Client: What is the target, and where does the binder sit on it?

Consultant: It is an electron transfer protein from Synechococcus elongatus, possibly a single domain of it. The binder, a nanobody, covers a largely hydrophobic helix near the N-terminus and the neighbouring strands. The structures and binding effects we discuss are plausible, but they are all computed, not measured.

Client: The target sequence is: MDFPRLMDRMLGHVTRTLGEPVIYKRGEATYTLPGVFQSKHAMIDPDTGMGVQSNQPICGIRLSDLPVTPKVGDRLIVRGVNYRIAETQEDGNVGVLLVLQNA

The starting nanobody, numbered sequentially rather than by an antibody scheme, is: QVQLQESGGGLVQAGGSLRLSCVASGRVSSGQMWVWFRQAPGKERKFVAAILGGSTSYAESVKGRFTISRDNAKNTVHLQMNSLKPEDTAVYYCHSRDVSRSDDYWGKGTQVTVSS

In silico complex, binder last:
């Protein structure tokens, strides 16, 4: 199985159908692309098995939709709110999860 | 650790319906995306449908015929397949991923065969 190609096609479809327009900013450069935004999310603590709520918003994007590599400190505008990227979590070189904070 | 198990596959005539289920054996957060893929003989695995929260997404070839749904209380995702066609014949795989983590879970697959 070609997992990177399968995942890239899945993310392309999912970001366009489940996502919303977001604006990526680095300095004066701006790029509009689809992103899957979650303002709050539940996760499972792998040590305890208990659910926890994260207050940091996250946004999943497809790397091929962005002509630059995301970096900590860049900005993402979602629903009119300008977030700073606090962390990037790559997903197999095809996607990246952006962990966001208010400036 | 989460284990996924698909069920509900089988042989059905064209125009018929099947309902697939995918049950998770461990705790799955409400923030995880669930995906159905399928793989026809001799073909690569392809996307069928996804659900994240209350939002759903479908491959164009199944839109209007298939419905994905999630029962969070039972850690179960369903794929209702209506108006089945011979080209829907495939092994159907359940997949789940945490958007905030890189952990991936796959089921073993369930065979769907649609006869003309």
């Amino acid at each position: 199985m070609d997992f990177p190609r399968l995942m890239d096609r899945m993310l392309g479809h999912v970001t366009r159908t489940l996502g919303e327009p977001v604006i990526y900013k680095r300095g004066e450069a701006t790029y509009t692309l689809p992103g899957v935004f979650q303002s709050k999310h539940a996760m499972i603590d792998p040590d305890t098995g208990m659910g926890v709520q994260s207050n940091q918003p996250i946004c999943g994007i497809r790397l091929s939709d962005l002509p630059v590599t995301p970096k900590v400190g860049d900005r993402l505008i979602v629903r009119g709110v300008n977030y700073r990227i606090a962390e990037t979590q790559e997903d197999g070189n095809v996607g990246v999860l952006l962990v966001l904070q208010n400036a | 650790q989460v284990q996924l198990q698909e069920s509900g596959g089988g042989l059905v005539q064209a125009g018929g319906s099947l309902r697939l289920s995918c049950v998770a054996s461990g705790r799955v957060s409400s923030g995880q995306m669930w995906v159905w893929f399928r793989q026809a003989p001799g073909k690569e695995r392809k996307f069928v449908a996804a659900i994240l929260g209350g939002s759903t997404s479908y491959a164009e070839s199944v839109k209007g015929r298939f419905t994905i749904s999630r029962d969070n209380a039972k850690n179960t995702v369903h794929l209702q397949m209506n108006s089945l066609k011979p080209e829907d014949t495939a092994v159907y795989y359940c997949h789940s991923r945490d958007v905030s983590r890189s952990d991936d879970y796959w089921g073993k697959g369930t065979q769907v065969t649609v006869s003309s």

Would the Ser57Thr mutant, in CDR2, be a stronger or a weaker candidate for binding?

Consultant: Stronger, the predictions suggest. Serine hydrogen-bonds to the target's His13 and Thr17 and rests against Leu18. Threonine keeps all that and also packs against His13, so its extra methyl probably improves the fit without sacrificing the hydroxyl. CDR3 also gains contacts with target Met10, Val36 and Val96. This becomes the best design so far, on which the next mutant is built.

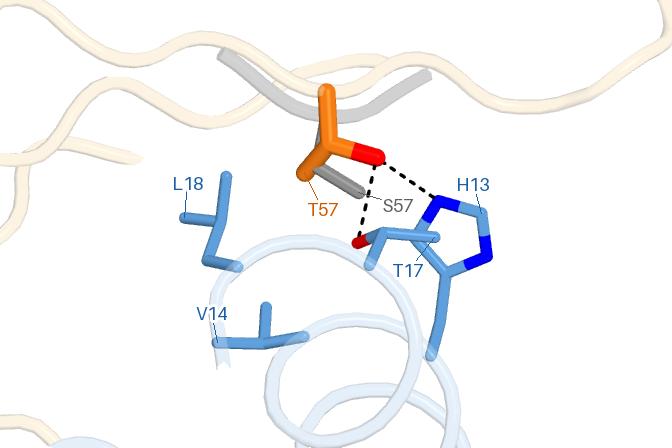
Ser57Thr beside His13, Thr17 and Leu18, with the old side chain gray, the new one orange and target residues blue. In every panel, a dashed line is a polar contact in that particular model; the text counts only contacts that most of the models share.

Client: Is Thr57Ala, together with Arg101Leu in CDR3, likely to hurt the interaction?

Consultant: Yes, it is predicted to hurt badly, and no reliable binding arrangement emerges. Alanine lacks the hydroxyl that bonds to target His13 and Thr17, and leucine cannot replace Arg101's hydrogen bond to target Gln89. Either loss could be responsible, and both substitutions are dropped.

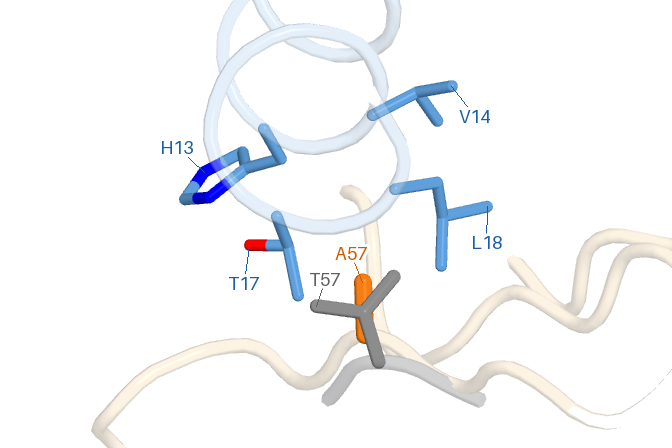
Thr57Ala with target His13, Val14, Thr17 and Leu18.

Client: If the Arg97Ile mutant were built, would it beat the best design so far?

Consultant: Probably not; it is predicted to fall short. Arg97, in CDR3, lies against target Met10 and forms a salt bridge with Asp91. Isoleucine touches Met7 and Met10 but has no charge to offer, and the rest of the loop loses its contacts with target Val36, Val96 and the hydrogen bond to Gln89. The salt bridge may help position CDR3, so arginine stays.

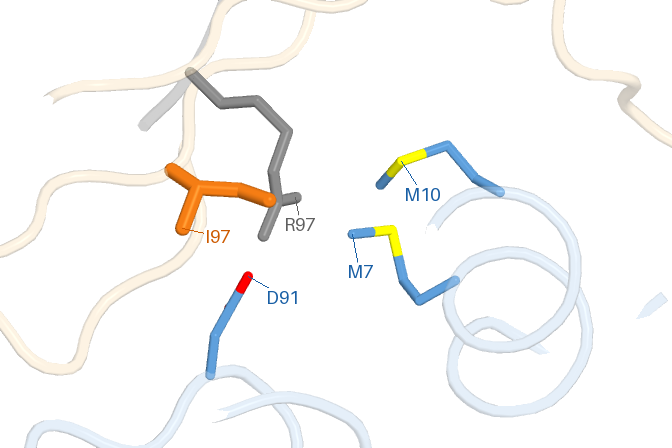
Arg97Ile with target Met7, Met10 and Asp91.

Client: Is the interaction likely to be reinforced by Tyr58Gln?

Consultant: No, it is likely left as is. This CDR2 residue hydrogen-bonds to target His13 through its backbone, which glutamine does equally well. The ring seems to add little, though nothing favors replacing it, and tyrosine remains.

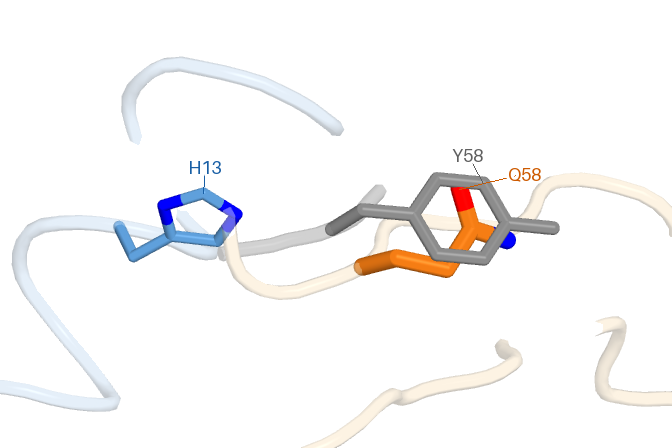
Tyr58Gln next to target His13.

Client: Does Gly31Thr combined with Asp103Asn raise, lower or preserve binding?

Consultant: It raises predicted binding. Gly31, in CDR1, only grazes target Gln38. Threonine bonds to Gln38 through its own backbone, hydrogen-bonds to the backbone of Ala42 and packs against His41. Position 103, in CDR3, has no lasting target contact with either residue. The contacts point to Thr31, but removing a negative charge could matter too, and neither substitution is isolated. Both carry forward.

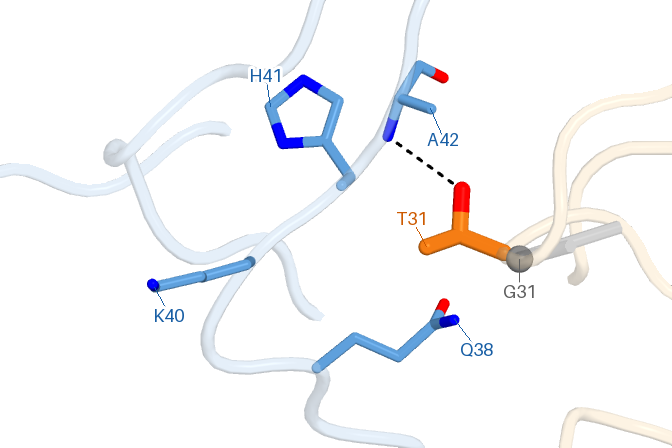
Gly31Thr with target Gln38, His41 and Ala42.

Client: Would Thr56Asp with Thr57Pro make a stronger or a weaker candidate?

Consultant: Far weaker, it seems, with no dependable placement on the target. Thr56 hardly reaches target Leu18, whereas Thr57 bonds to His13 and Thr17. Proline removes that hydroxyl and constrains the CDR2 backbone, while aspartate brings a charge near a leucine. Either may contribute, and both threonines stay.

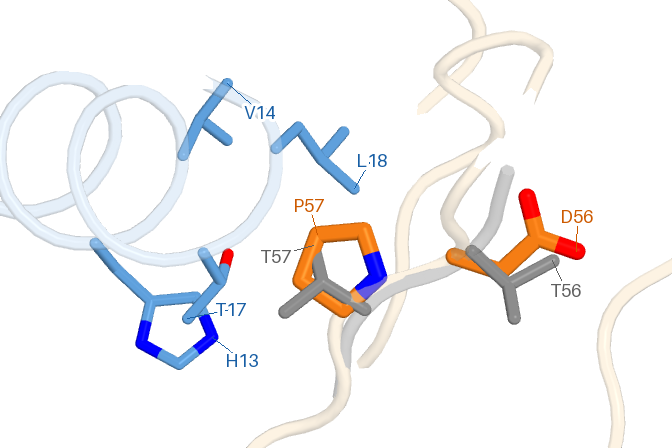
Thr56Asp and Thr57Pro laid onto the earlier design's pose, near target His13, Thr17 and Leu18.

Client: Is Ser100Tyr, in CDR3, likely to harm binding?

Consultant: Yes, it likely does. Serine sits against target Gly60, Gly95 and Val96 and hydrogen-bonds to the backbone of Ile61. Tyrosine reaches Leu11 and Leu97 and bonds to Thr15, but gives up the Ile61 bond. The binder also loses Val99's contact with Val36, Arg97's with Met10 and Thr31's bond to Gln38. The ring apparently fits at its neighbours' expense, so serine is kept.

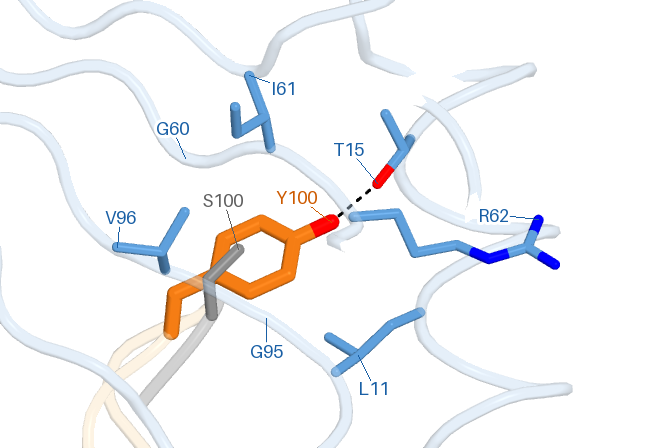
Ser100Tyr among target Leu11, Thr15, Gly60, Ile61 and Val96.

Client: Would a mutant with Tyr58Gly and Ser100Pro outdo the best design so far?

Consultant: Probably not; its predicted binding is weaker. Gly58 retains the backbone bond to target His13. Pro100 loses serine's contacts, including the Ile61 bond, and merely brushes target Gln89 and Leu97. The same neighbouring contacts vanish as with Tyr100. That suggests proline disturbs CDR3, though glycine might also loosen CDR2. Neither is adopted.

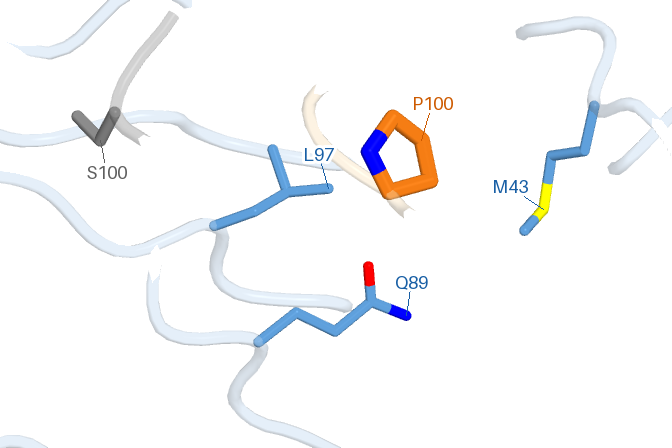
Ser100Pro near target Met43, Gln89 and Leu97, with the old binder laid onto the new pose.

Client: Is Val99Phe likely to reinforce the interaction?

Consultant: Yes, it is likely reinforced. Valine, in CDR3, touches only target Val36. Phenylalanine also reaches Leu11, Thr15, Gly60, Ile61, Val96 and Leu97, and its backbone bonds to that of Val96. The ring appears to fill a mostly hydrophobic pocket between helix and strands. In CDR1, Ser30 takes over the Gln38 bond from Thr31 and also bonds to Ala42. This is now the best design so far.

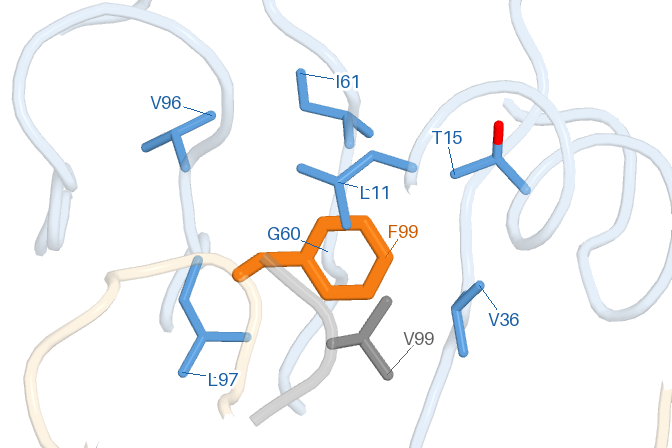
Val99Phe among target Leu11, Thr15, Val36, Ile61, Val96 and Leu97.

Client: Does Ser55Gly raise, lower or preserve binding?

Consultant: It preserves it, by prediction. Ser55, in CDR2, leans on target Leu18, which glycine scarcely touches. The binder's Leu52 gains contact with Val36 while its Met33 loses Val14. The serine contact seems dispensable, but without a gain the substitution is set aside.

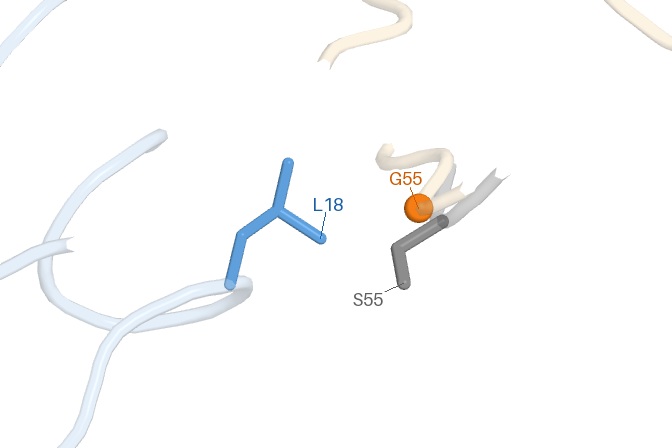
Ser55Gly beside target Leu18.

Client: Would Arg101Asn give a stronger or a weaker candidate?

Consultant: Neither; it seems equivalent. In this design Arg101 rests against target Asp91 without forming a salt bridge, and the shorter asparagine barely reaches it. Unlike Arg97, this arginine appears to matter little here. It stays by default.

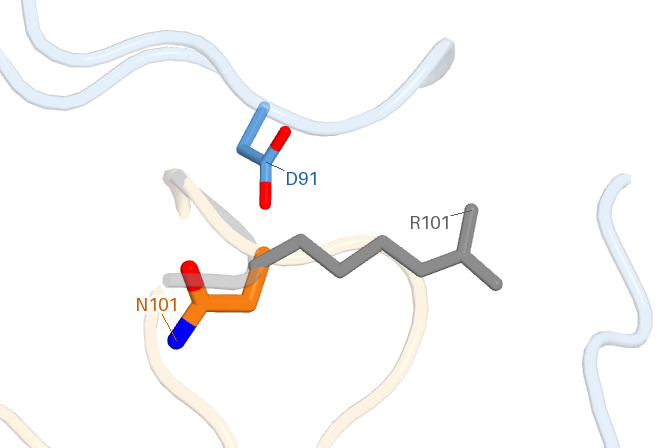
Arg101Asn beside target Asp91.

Client: Is Phe99Ile likely to hurt the interaction?

Consultant: Yes, it is expected to. Isoleucine keeps only target Val36 and Gly60, losing the rest of the pocket and the backbone bond to Val96. The binder's Met33 and Val35 also lose contact with Leu11 and Met10. Hydrophobicity alone seems insufficient, since isoleucine, like valine, lacks the ring's reach. Phenylalanine stays.

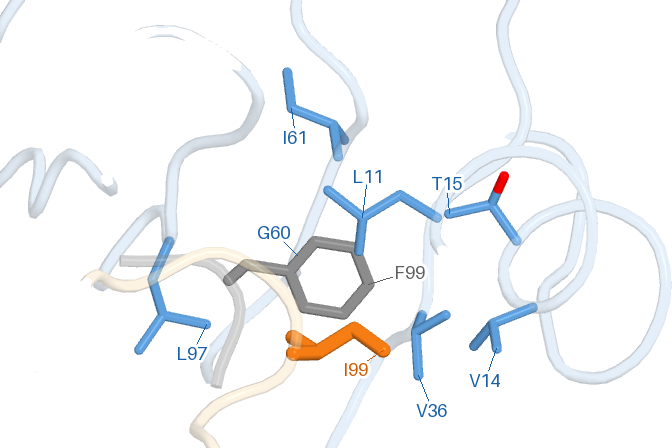
Phe99Ile among target Leu11, Thr15, Val36, Gly60 and Leu97.

Client: Would the Asp98Asn mutant beat the best design so far?

Consultant: Probably not; they are predicted to be even. Either residue at this CDR3 position just skims target Leu97. The charge has no evident partner on the target, which may explain why removing it changes little. Aspartate is retained.

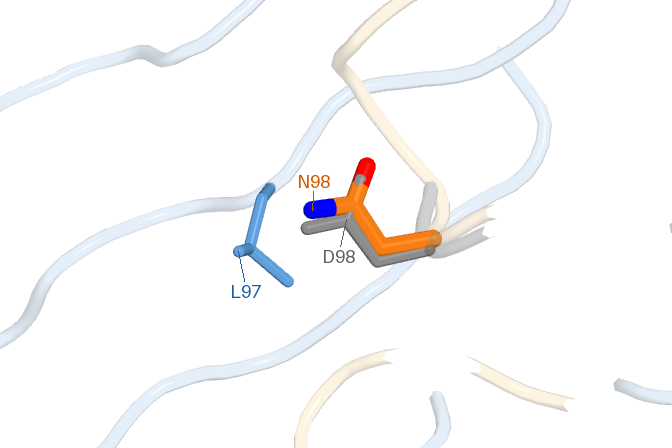
Asp98Asn near target Leu97.

Client: Is the interaction likely to be strengthened by Thr57Asn?

Consultant: No, it is likely undermined severely. Asparagine still touches target His13 and bonds to Thr17, but loses the hydrogen bond to His13 and the packing on Leu18. The framework's Glu44 also loses its salt bridge with target Arg9. Serine and threonine both bond to His13 and Thr17, so the spot seems to need a short hydroxyl side chain, not just a polar one. Threonine stays.

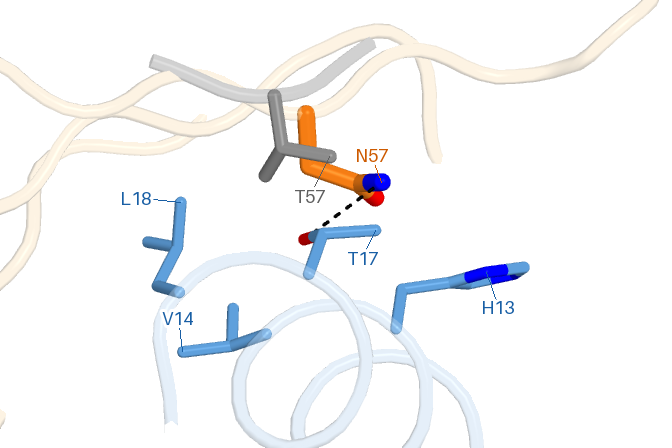
Thr57Asn with target His13, Thr17 and Leu18.

Client: Does Thr31His raise, lower or preserve binding?

Consultant: Predicted binding is preserved. Thr31 now packs against target His41 and Ile58. Histidine keeps only Ile58, and the binder's Ser30 loses its bond to Gln38. The contacts don't explain why those losses cost so little. The design is unchanged.

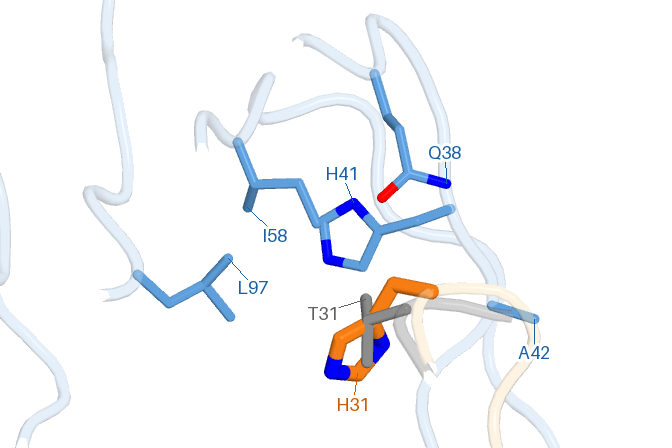
Thr31His near target Gln38, His41 and Ile58.

Client: Would Leu52Ile make a stronger or a weaker candidate?

Consultant: Neither, apparently. Leu52, in CDR2, lies just within reach of target Leu18, Val36 and Gln38. Isoleucine settles against Val36, while the binder's Met33 loses Val14. This may be an even trade of hydrophobic contacts, and leucine remains.

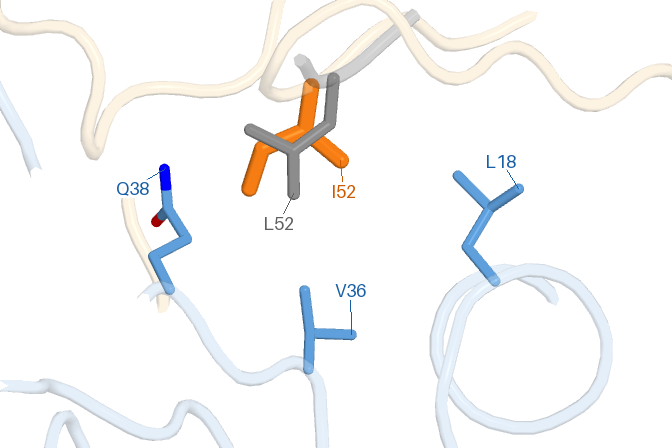
Leu52Ile near target Leu18, Val36 and Gln38.

Client: Is Arg27Val, in CDR1, likely to weaken binding?

Consultant: No, it probably stays the same. Both side chains pack against target Ile44. Arginine presumably uses its hydrocarbon stem rather than its charge, so valine can do the same job. Arg27 is kept.

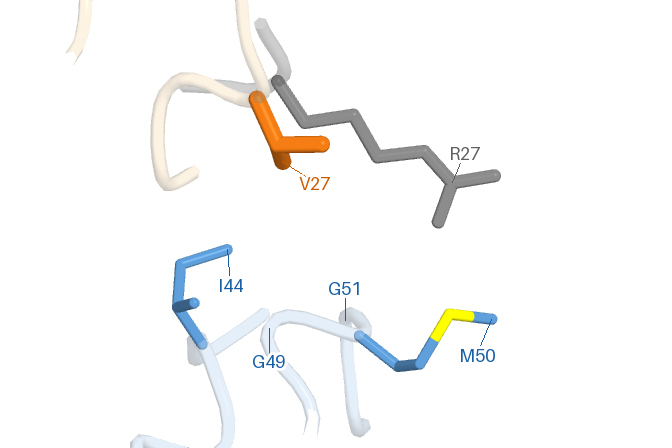
Arg27Val with target Ile44, Met50 and Gly51.

Client: If Thr31Ile were built, would it surpass the best design so far?

Consultant: Probably not; the predictions put them level. Isoleucine keeps the contacts with target His41 and Ile58 and adds Met43, while the binder's Ser30 again loses its Gln38 bond. With Phe99 present, position 31 seems not to need a hydroxyl. Threonine stays.

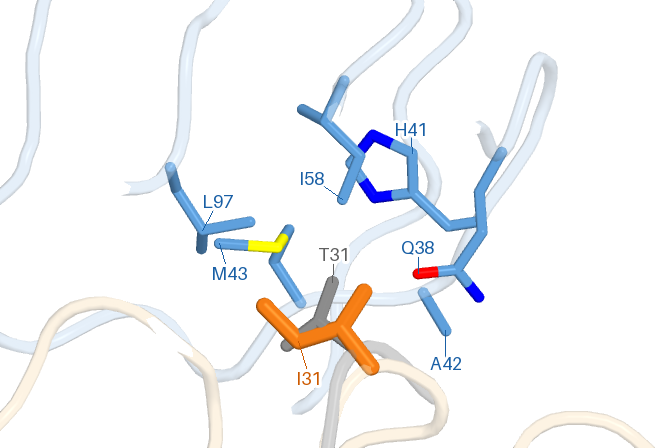
Thr31Ile near target His41, Met43 and Ile58.

Client: Which design is best overall?

Consultant: The one carrying Gly31Thr, Ser57Thr, Val99Phe and Asp103Asn. It is predicted to bind far better than the starting nanobody, with a confidently modelled interface.

Its sequence is: QVQLQESGGGLVQAGGSLRLSCVASGRVSSTQMWVWFRQAPGKERKFVAAILGGSTTYAESVKGRFTISRDNAKNTVHLQMNSLKPEDTAVYYCHSRDFSRSNDYWGKGTQVTVSS

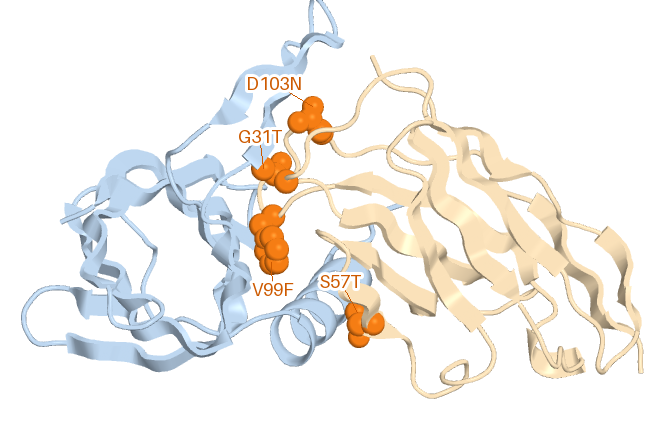
The final complex, with the target pale blue, the binder pale orange and the side chains that differ from the start as orange spheres.

Client: What does this target want from a binder?

Consultant: The predictions favor a short hydroxyl side chain at binder position 57, preferably threonine, bonding to target His13 and Thr17. At 99 they favor phenylalanine, filling the pocket lined by target Leu11, Val36, Ile61 and Leu97. Arginine suits 97, where it pairs with target Asp91, and a small serine suits 100.

Around these, the binder's Met33, Phe37, Phe47 and Trp106 cover the hydrophobic face of the target helix, and Ser30 bonds to target Gln38 and Ala42, though none of them is varied here. Position 31 accepts threonine, histidine or isoleucine, and 27, 52, 55, 58, 98 and 101 each tolerate the single substitution tried.

The predictions argue against losing the hydroxyl at 57, trading the salt bridge at 97 for hydrophobic contact, or shrinking 99 to valine or isoleucine. They also disfavor tyrosine at 100, and both mutants containing a new proline fare worse, although each has a second substitution. Added contacts appear to help most when the existing anchors stay in place.